Side-chain substitutions in a minibinder against a Corynebacterium methyltransferase domain

The target is a methyltransferase domain from Corynebacterium. Its binding site is built largely from loops, with some helix and strand, and mixes aromatic rings and prolines with charged side chains.

Target sequence: MNHDFEQFYASQDQVWSGNPNENLVNALGDVPPGTALDIGCGEGADVKWLHDQGWVVTGIDPSATAIERTRAKCPEATLHVGTFEELELGTYDLIVASYVPLAKDAGKKLKACLNDGGKLVLLHHEFPLHQAPEDYLMPHNAHELLGGEWDIKVTKKQRSVQHGKGKHHKDDLLLTATVREHAK

The binder has 71 residues and three helices, and starts as: MLTDRERLALELYLKVLKIVEENDSVAVIYKKMKPALPEYYKKFKEKGVMSDEEFKKLKDALMIMAFKMMR

Here is the predicted structure of the unmutated complex.
């Protein structure tokens, strides 16, 4: 746990939006609920939304402050302080990471944490070509880093940003992926 | 009273926060963050107050913070 980051985060009033992500909502609205893992759940807007849709939700975040704010918002969720890489986790029908860069080698553990037929959903900002981070697993490099054992779809999505910076649309990449079943 | 480690970490945190607040583009934010991270790594190393593993965790936490603040 990064003590220095925690000290400064805890001194801030609310860091993130309190609203669930509209592109996540749109992608998952028709998916039958099961068990879900939200990696980097932040202050719990998506955790709360998933719970309200009938998912059995586990949320993880390296910030104890974020987890306590999520617990206040959604006490029904199972919550752990830690990174995806360091935590021992179960298996899930859905794994979501929104605006959270994952370790480049996260694919092996992601596969191990998905139930048969389970779905991975990554949502992140779209970067211009050759300007995106290369030291993390993100939608723009997932075909390379996850490889051919995954069936991957990446779709450009637009979202509206309300707020202090004018009325704008932001461009995101939505990745949905499943692990390919082998013949044997 | 802040230690050297705490002061440098706060400086970096506030620098990242300012970069995010002043810019609308994730590419510009990332481009500005990239040089700040090695700059502060050198400062932590010169003071001998943070291991490579600890700095990586701070860097990752700041990257997550920056990207989530833009959502």
């Amino acid at each position: 746990m990064n003590h220095d980051f925690e000290q400064f985060y805890a001194s801030q009033d609310q860091v993130w939006s309190g609203n669930p992500n509209e592109n996540l909502v749109n992608a998952l609205g028709d998916v039958p609920p099961g068990t879900a893992l939200d990696i980097g759940c932040g202050e719990g807007a998506d955790v709360k939304w998933l719970h309200d849709q009938g998912w059995v939700v586990t949320g993880i975040d390296p910030s104890a402050t974020a987890i306590e704010r999520t617990r206040a918002k959604c006490p029904e969720a199972t919550l752990h302080v830690g990174t995806f890489e360091e935590l021992e986790l179960g298996t899930y029908d859905l794994i979501v990471a929104s605006y959270v860069p994952l370790a480049k080698d996260a694919g092996k553990k992601l596969k191990a944490c998905l139930n048969d037929g389970g779905k991975l959903v990554l949502l992140h900002h779209e970067f211009p070509l050759h300007q995106a981070p290369e030291d993390y697993l993100m939608p723009h490099n997932a075909h390379e880093l996850l490889g051919g054992e995954w069936d991957i779809k990446v779709t450009k999505k637009q979202r509206s940003v309300q707020h202090g910076k004018g009325k704008h649309h932001k461009d995101d990449l939505l990745l949905t992926a499943t692990v390919r079943e082998h013949a044997k | 009273m802040l230690t050297d480690r705490e002061r440098l970490a706060l400086e970096l945190y506030l620098k990242v926060l300012k970069i995010v607040e002043e810019n609308d583009s994730v590419a510009v934010i990332y481009k500005k963050m990239k040089p700040a991270l090695p700059e502060y790594y050198k400062k932590f190393k010169e003071k001998g107050v943070m291991s490579d593993e600890e700095f990586k965790k701070l860097k990752d936490a700041l990257m997550i913070m920056a990207f989530k603040m833009m959502r």

All structures described here are models, and every gain, loss or lack of change in binding is a computational estimate rather than a measurement. Each mutant is made from and compared with the current lead, initially the starting design.

1. The combination E6I, A27M, L62F and M65F is predicted to impair binding. In helix 2, Met27 reaches beyond the target's Pro128 to Phe127 and Gln131. In helix 3, Phe62 stays on target Phe5, but Phe65 leaves that ring for Val15 and Trp16. Ile6 only grazes the target, and binder Phe67 stops packing against target His125. The lost packing may outweigh the additions, though no single substitution can be blamed.

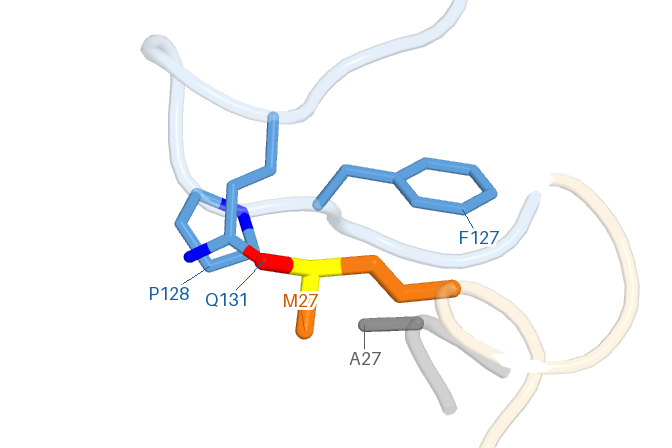
A27M beside target Phe127, Pro128 and Gln131, with the old side chain in gray, the new one in orange and target residues in blue. Each close-up shows one of several predicted models, with close polar atoms joined by dashes; a bond that most other predictions lack is treated as absent in the text.

2. M50N, in the loop before helix 3, is predicted to be tolerated. Methionine only brushes target Asp4, and asparagine makes no lasting contact, so this position probably contributes little. The current lead stays.

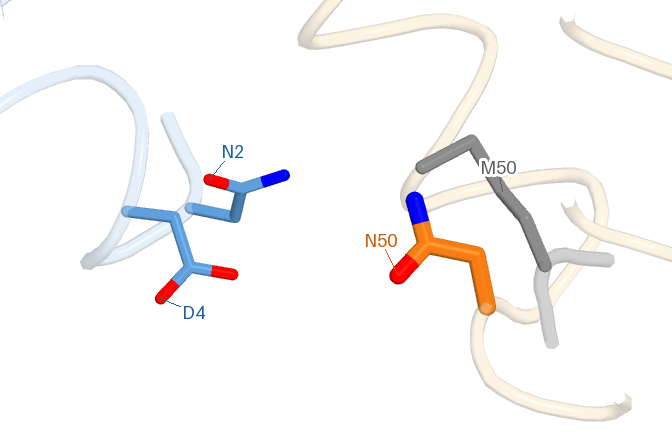
M50N with target Asn2 and Asp4.

3. E53K is predicted to improve binding. The glutamate in helix 3 has no stable partner, while lysine just reaches target Glu86. With so light a contact, the likely benefit is electrostatic: a positive charge replaces a negative one near an acidic side chain. This mutant becomes the current lead.

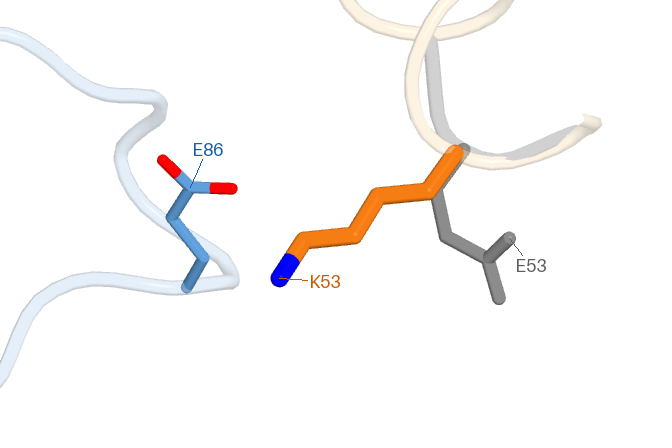
E53K and target Glu86, with the old binder overlaid on the new pose.

4. With E6D, in helix 1, predicted binding is essentially unchanged. The shorter aspartate rests against target Asp4 but, like glutamate, puts two negative charges close together. Binder Arg5 also loses its salt bridge to that residue. The substitution is not kept.

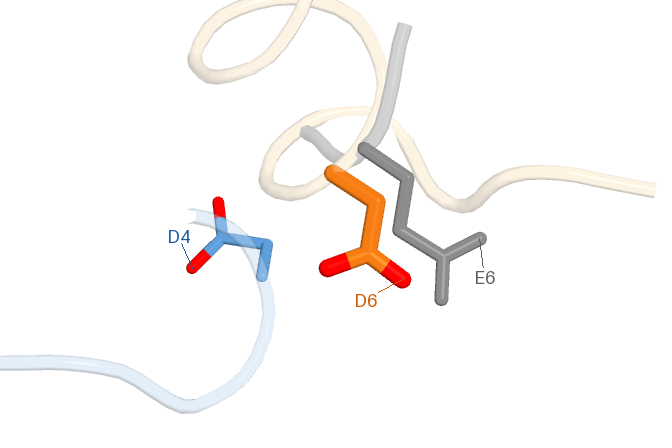
E6D next to target Asp4.

5. The K57R mutant is predicted to bind much better. Lysine at this helix 3 position already forms a salt bridge with target Glu86. Arginine keeps the bridge and also lies against both Glu86 and Pro62, plausibly because its longer side chain and flat guanidinium group can pair charges and pack at once. Elsewhere, binder Tyr13 and Tyr30 gain hydrogen bonds to target Gln12 and Asp135, while binder Lys68 and Arg71 each lose one. K57R joins E53K in the current lead.

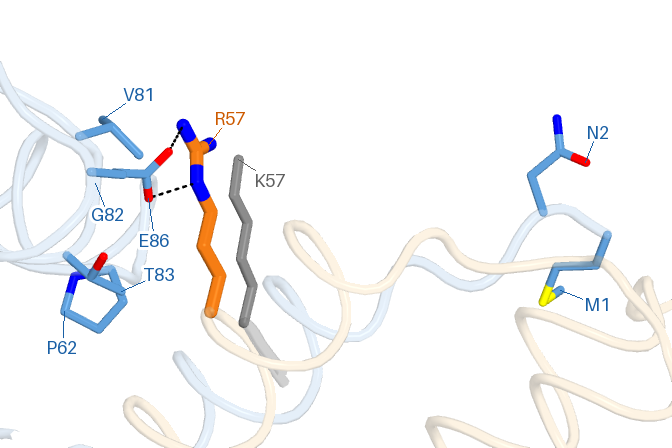
K57R among target residues including Pro62, Val81 and Glu86.

6. Together, V26P, K53E, F67W and R71Q are predicted to be neutral. Pro26 keeps valine's contacts with target His125 and Phe127, while Glu53 gives up the salt bridge that lysine now makes with target Glu86. The larger Trp67 adds the target's Pro101, Pro133 and Tyr136, and the terminal Gln71 trades target His163 and Lys170 for Asn21 and Tyr99. Gains and losses may cancel, and none of these changes is carried forward.

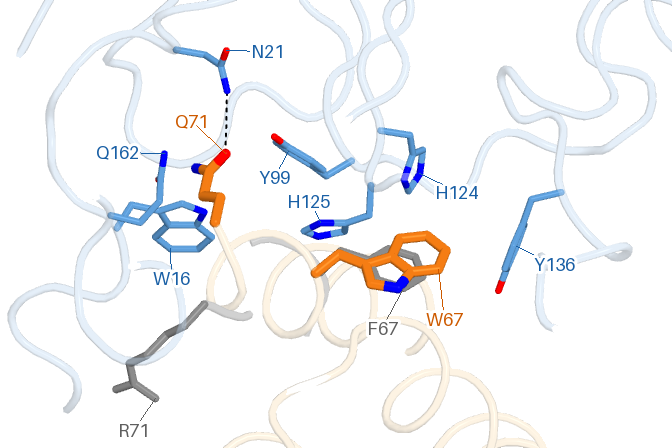
F67W and R71Q with target residues including Asn21, Tyr99, His125 and Tyr136.

7. V26Y, K34N, R57K and R71Y are jointly predicted to be very damaging. Binder positions 26 and 34 keep their partners. Lys57 retains the salt bridge to target Glu86 but loses Pro62, and Tyr71 sits against target Tyr99 without arginine's hydrogen bonds to His163 and Lys170. Undoing K57R probably explains much of the drop, given its effect alone, although the other substitutions may contribute.

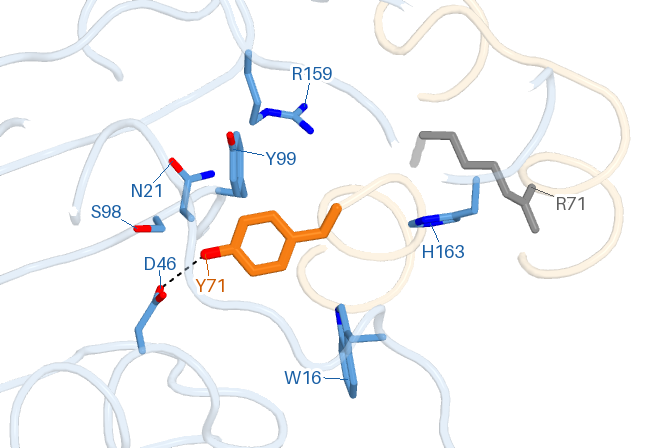
R71Y near target Tyr99, Arg159 and His163, with the old binder overlaid on the new pose.

8. A9S makes little difference to predicted binding. Alanine in helix 1 scarcely reaches target Phe5, whereas serine meets target Asp4 and hydrogen-bonds to it. Binder Tyr13 meanwhile loses its hydrogen bond to target Gln12, which may offset the new one. The current lead is retained.

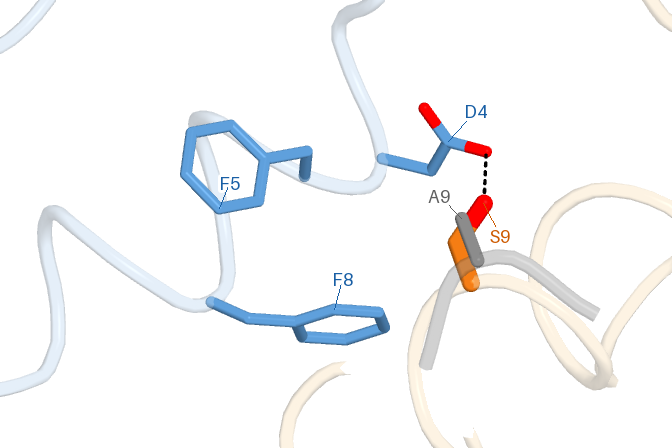
A9S with target Asp4, Phe5 and Phe8.

9. The L58M mutant is predicted to bind about as well as the current lead and does not replace it. Leucine and methionine both lean from helix 3 onto target Phe5, and these similarly sized nonpolar side chains appear to cover the ring equally well.

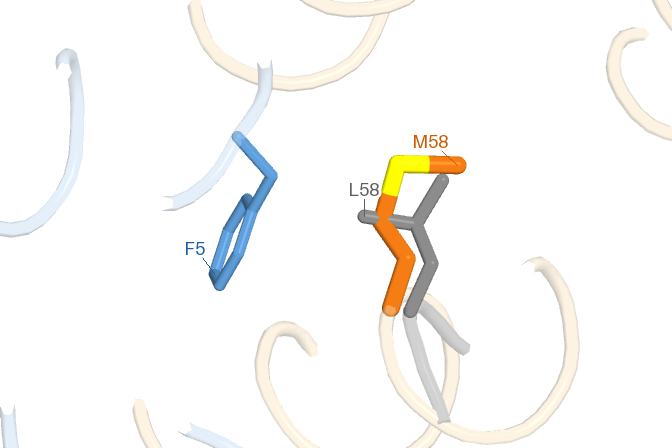
L58M beside target Phe5.

10. A mutant carrying R57Y, L58W, M69Y and R71T is predicted to bind far worse. Tyr57 lies along the target's Pro62, Gly82 and Thr83, but offers Glu86 only a hydrogen bond in place of a salt bridge. Trp58 adds target Asp4 to its Phe5 contact, Tyr69 shifts from target Val15 to Lys165, and Thr71 exchanges target His163 and Lys170 for Tyr99. The lost charge at binder position 57 is a plausible cause, though it is not isolated here.

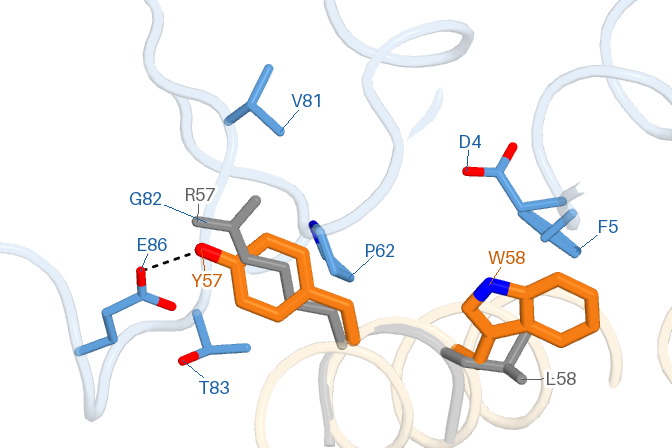
R57Y and L58W with target residues including Asp4, Phe5, Pro62 and Glu86.

11. Combining A9S, I29V, L58M and M63L is predicted to be advantageous. Ser9 settles against target Asp4 and Phe8. Met58 stays on target Phe5, Leu63 keeps methionine's contacts with target Pro101 and Tyr136, and position 29 remains off the interface. Binder Val20, Glu21 and Asn23 gain backbone hydrogen bonds to target Lys165, suggesting a subtle change in how the binder sits. Since A9S and L58M are each neutral alone, the benefit may come from the other two or from the combination. All four enter the current lead.

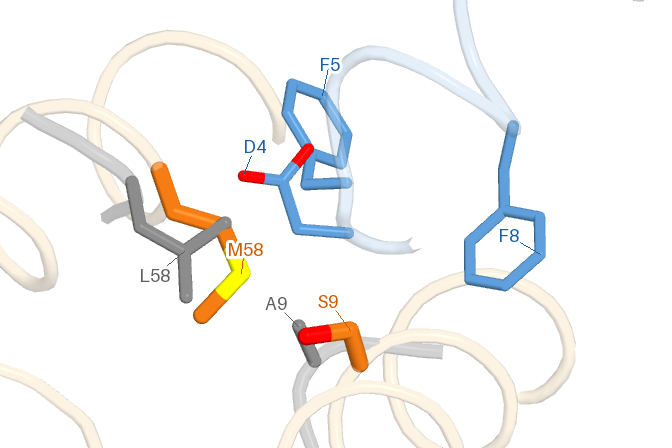
A9S and L58M with target Asp4, Phe5 and Phe8.

12. M58Q is predicted to be tolerated. Glutamine lies against target Phe5 as methionine does, so the position seems able to accept a polar tip on a side chain of similar length. The current lead keeps methionine.

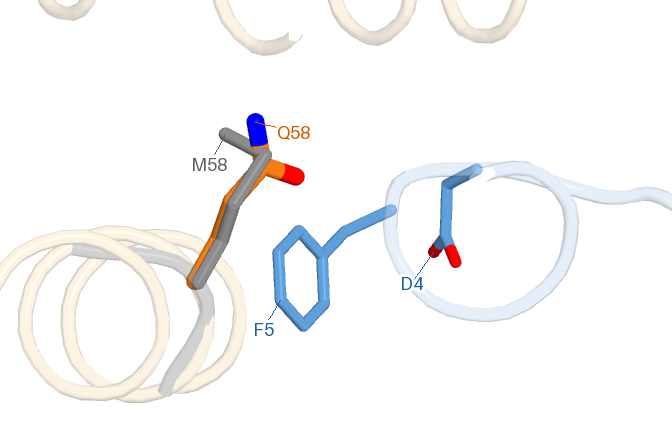
M58Q near target Asp4 and Phe5.

13. Predicted binding holds steady with Y30F. Both rings extend from helix 2 to target Pro133 and Tyr136. In the current lead, Tyr30 no longer hydrogen-bonds to target Asp135, which may be why its hydroxyl is dispensable. The substitution is not adopted.

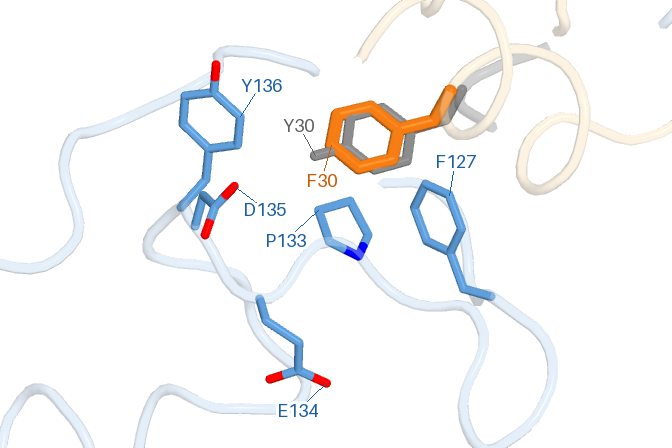
Y30F among target residues including Pro133, Asp135 and Tyr136.

14. The set K31E, M65P, F67W and M69K is predicted to impair binding severely. Glu31 and Lys69 only skim the target, Pro65 presses on target Trp16, and Trp67 adds target Pro101, His124 and Tyr136. Binder Ser9, Tyr13 and Asn23 each lose a contact, but the contacts alone do not explain so large a drop. Proline lacks the backbone NH needed for helical hydrogen bonding and may distort helix 3, although it is not tested alone.

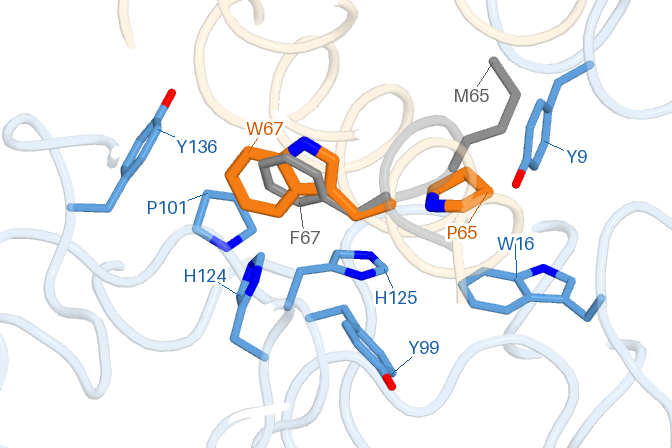
F67W and M65P with target residues including Trp16, Tyr99, Pro101 and His125.

15. E6K is predicted to have no appreciable effect. Glutamate lightly touches target Asp4 and Phe8, while lysine rests against Asp4 without forming a salt bridge. Reversing a charge near an acidic residue is thus no guarantee of a gain, perhaps because this position is peripheral. The current lead stands.

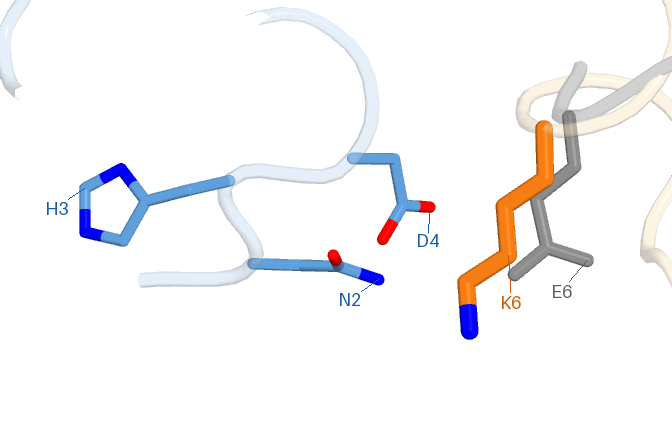
E6K with target Asn2, His3 and Asp4.

16. The R57K mutant is predicted to bind worse. Arginine contacts the target's Pro62 and Val81 while forming a salt bridge with Glu86. Lysine touches Pro62 and Glu86 but loses the bridge, which binder Lys53 takes up, perhaps softening the loss. Binder Lys34 and Lys59 also lose polar contacts with target Asp135 and Tyr136. The result fits the idea that arginine packs and pairs charges together more readily than lysine does here, and Arg57 stays.

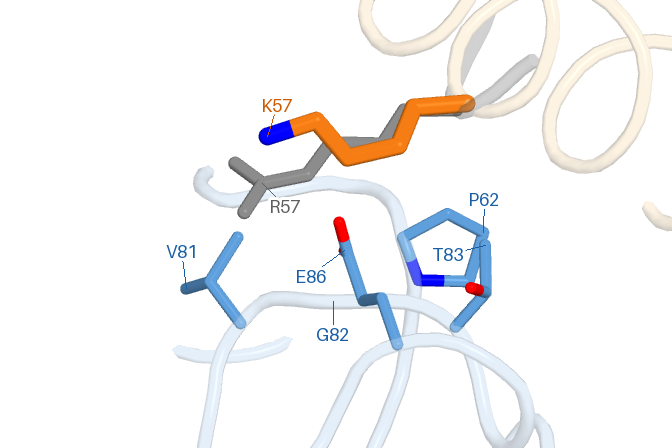
R57K with target Pro62, Val81, Gly82, Thr83 and Glu86.

The best design overall is mutant 11, which is predicted to bind far better than the start and has a confidently modelled interface. It carries A9S, I29V, E53K, K57R, L58M and M63L.

Its sequence is: MLTDRERLSLELYLKVLKIVEENDSVAVVYKKMKPALPEYYKKFKEKGVMSDKEFKRMKDALLIMAFKMMR

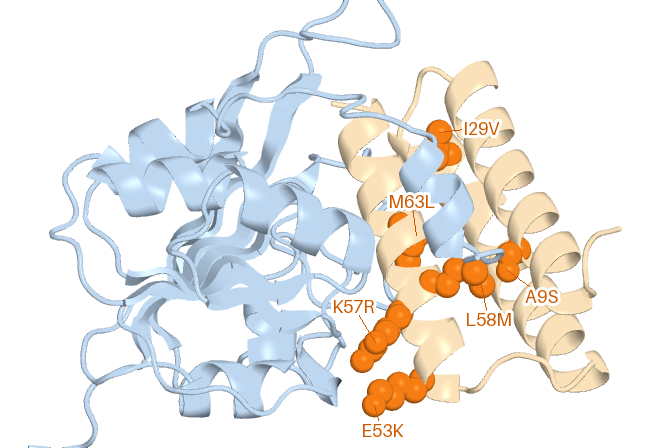
The whole final complex, with the target in pale blue, the binder in pale orange and side chains that differ from the start as orange spheres.

Against this target, the predictions most clearly favor arginine at binder position 57, where it can reach both target Pro62 and Glu86. They also prefer lysine to glutamate at position 53, facing the same acidic patch.

Nonpolar packing carries much of the remaining modelled interface. Binder positions 58, 61 and 62 cover target Phe5, with leucine, methionine or glutamine acceptable at 58. Binder Leu63 and Ile64 meet target Pro101, and binder Phe67 meets target Tyr99 and His125. Either tyrosine or phenylalanine serves at position 30, against target Pro133 and Tyr136. Helix 1 covers target Asp4 and Phe8, while the backbone at its end and in the following loop hydrogen-bonds to target Lys165.

The predictions argue against replacing Arg57, even with lysine, and more tentatively against proline within helix 3. They show little to gain from the single substitutions at positions 6 and 50, and give no support for adding bulk simply to touch more of the target, since no mutant with an enlarged aromatic side chain is predicted to bind better.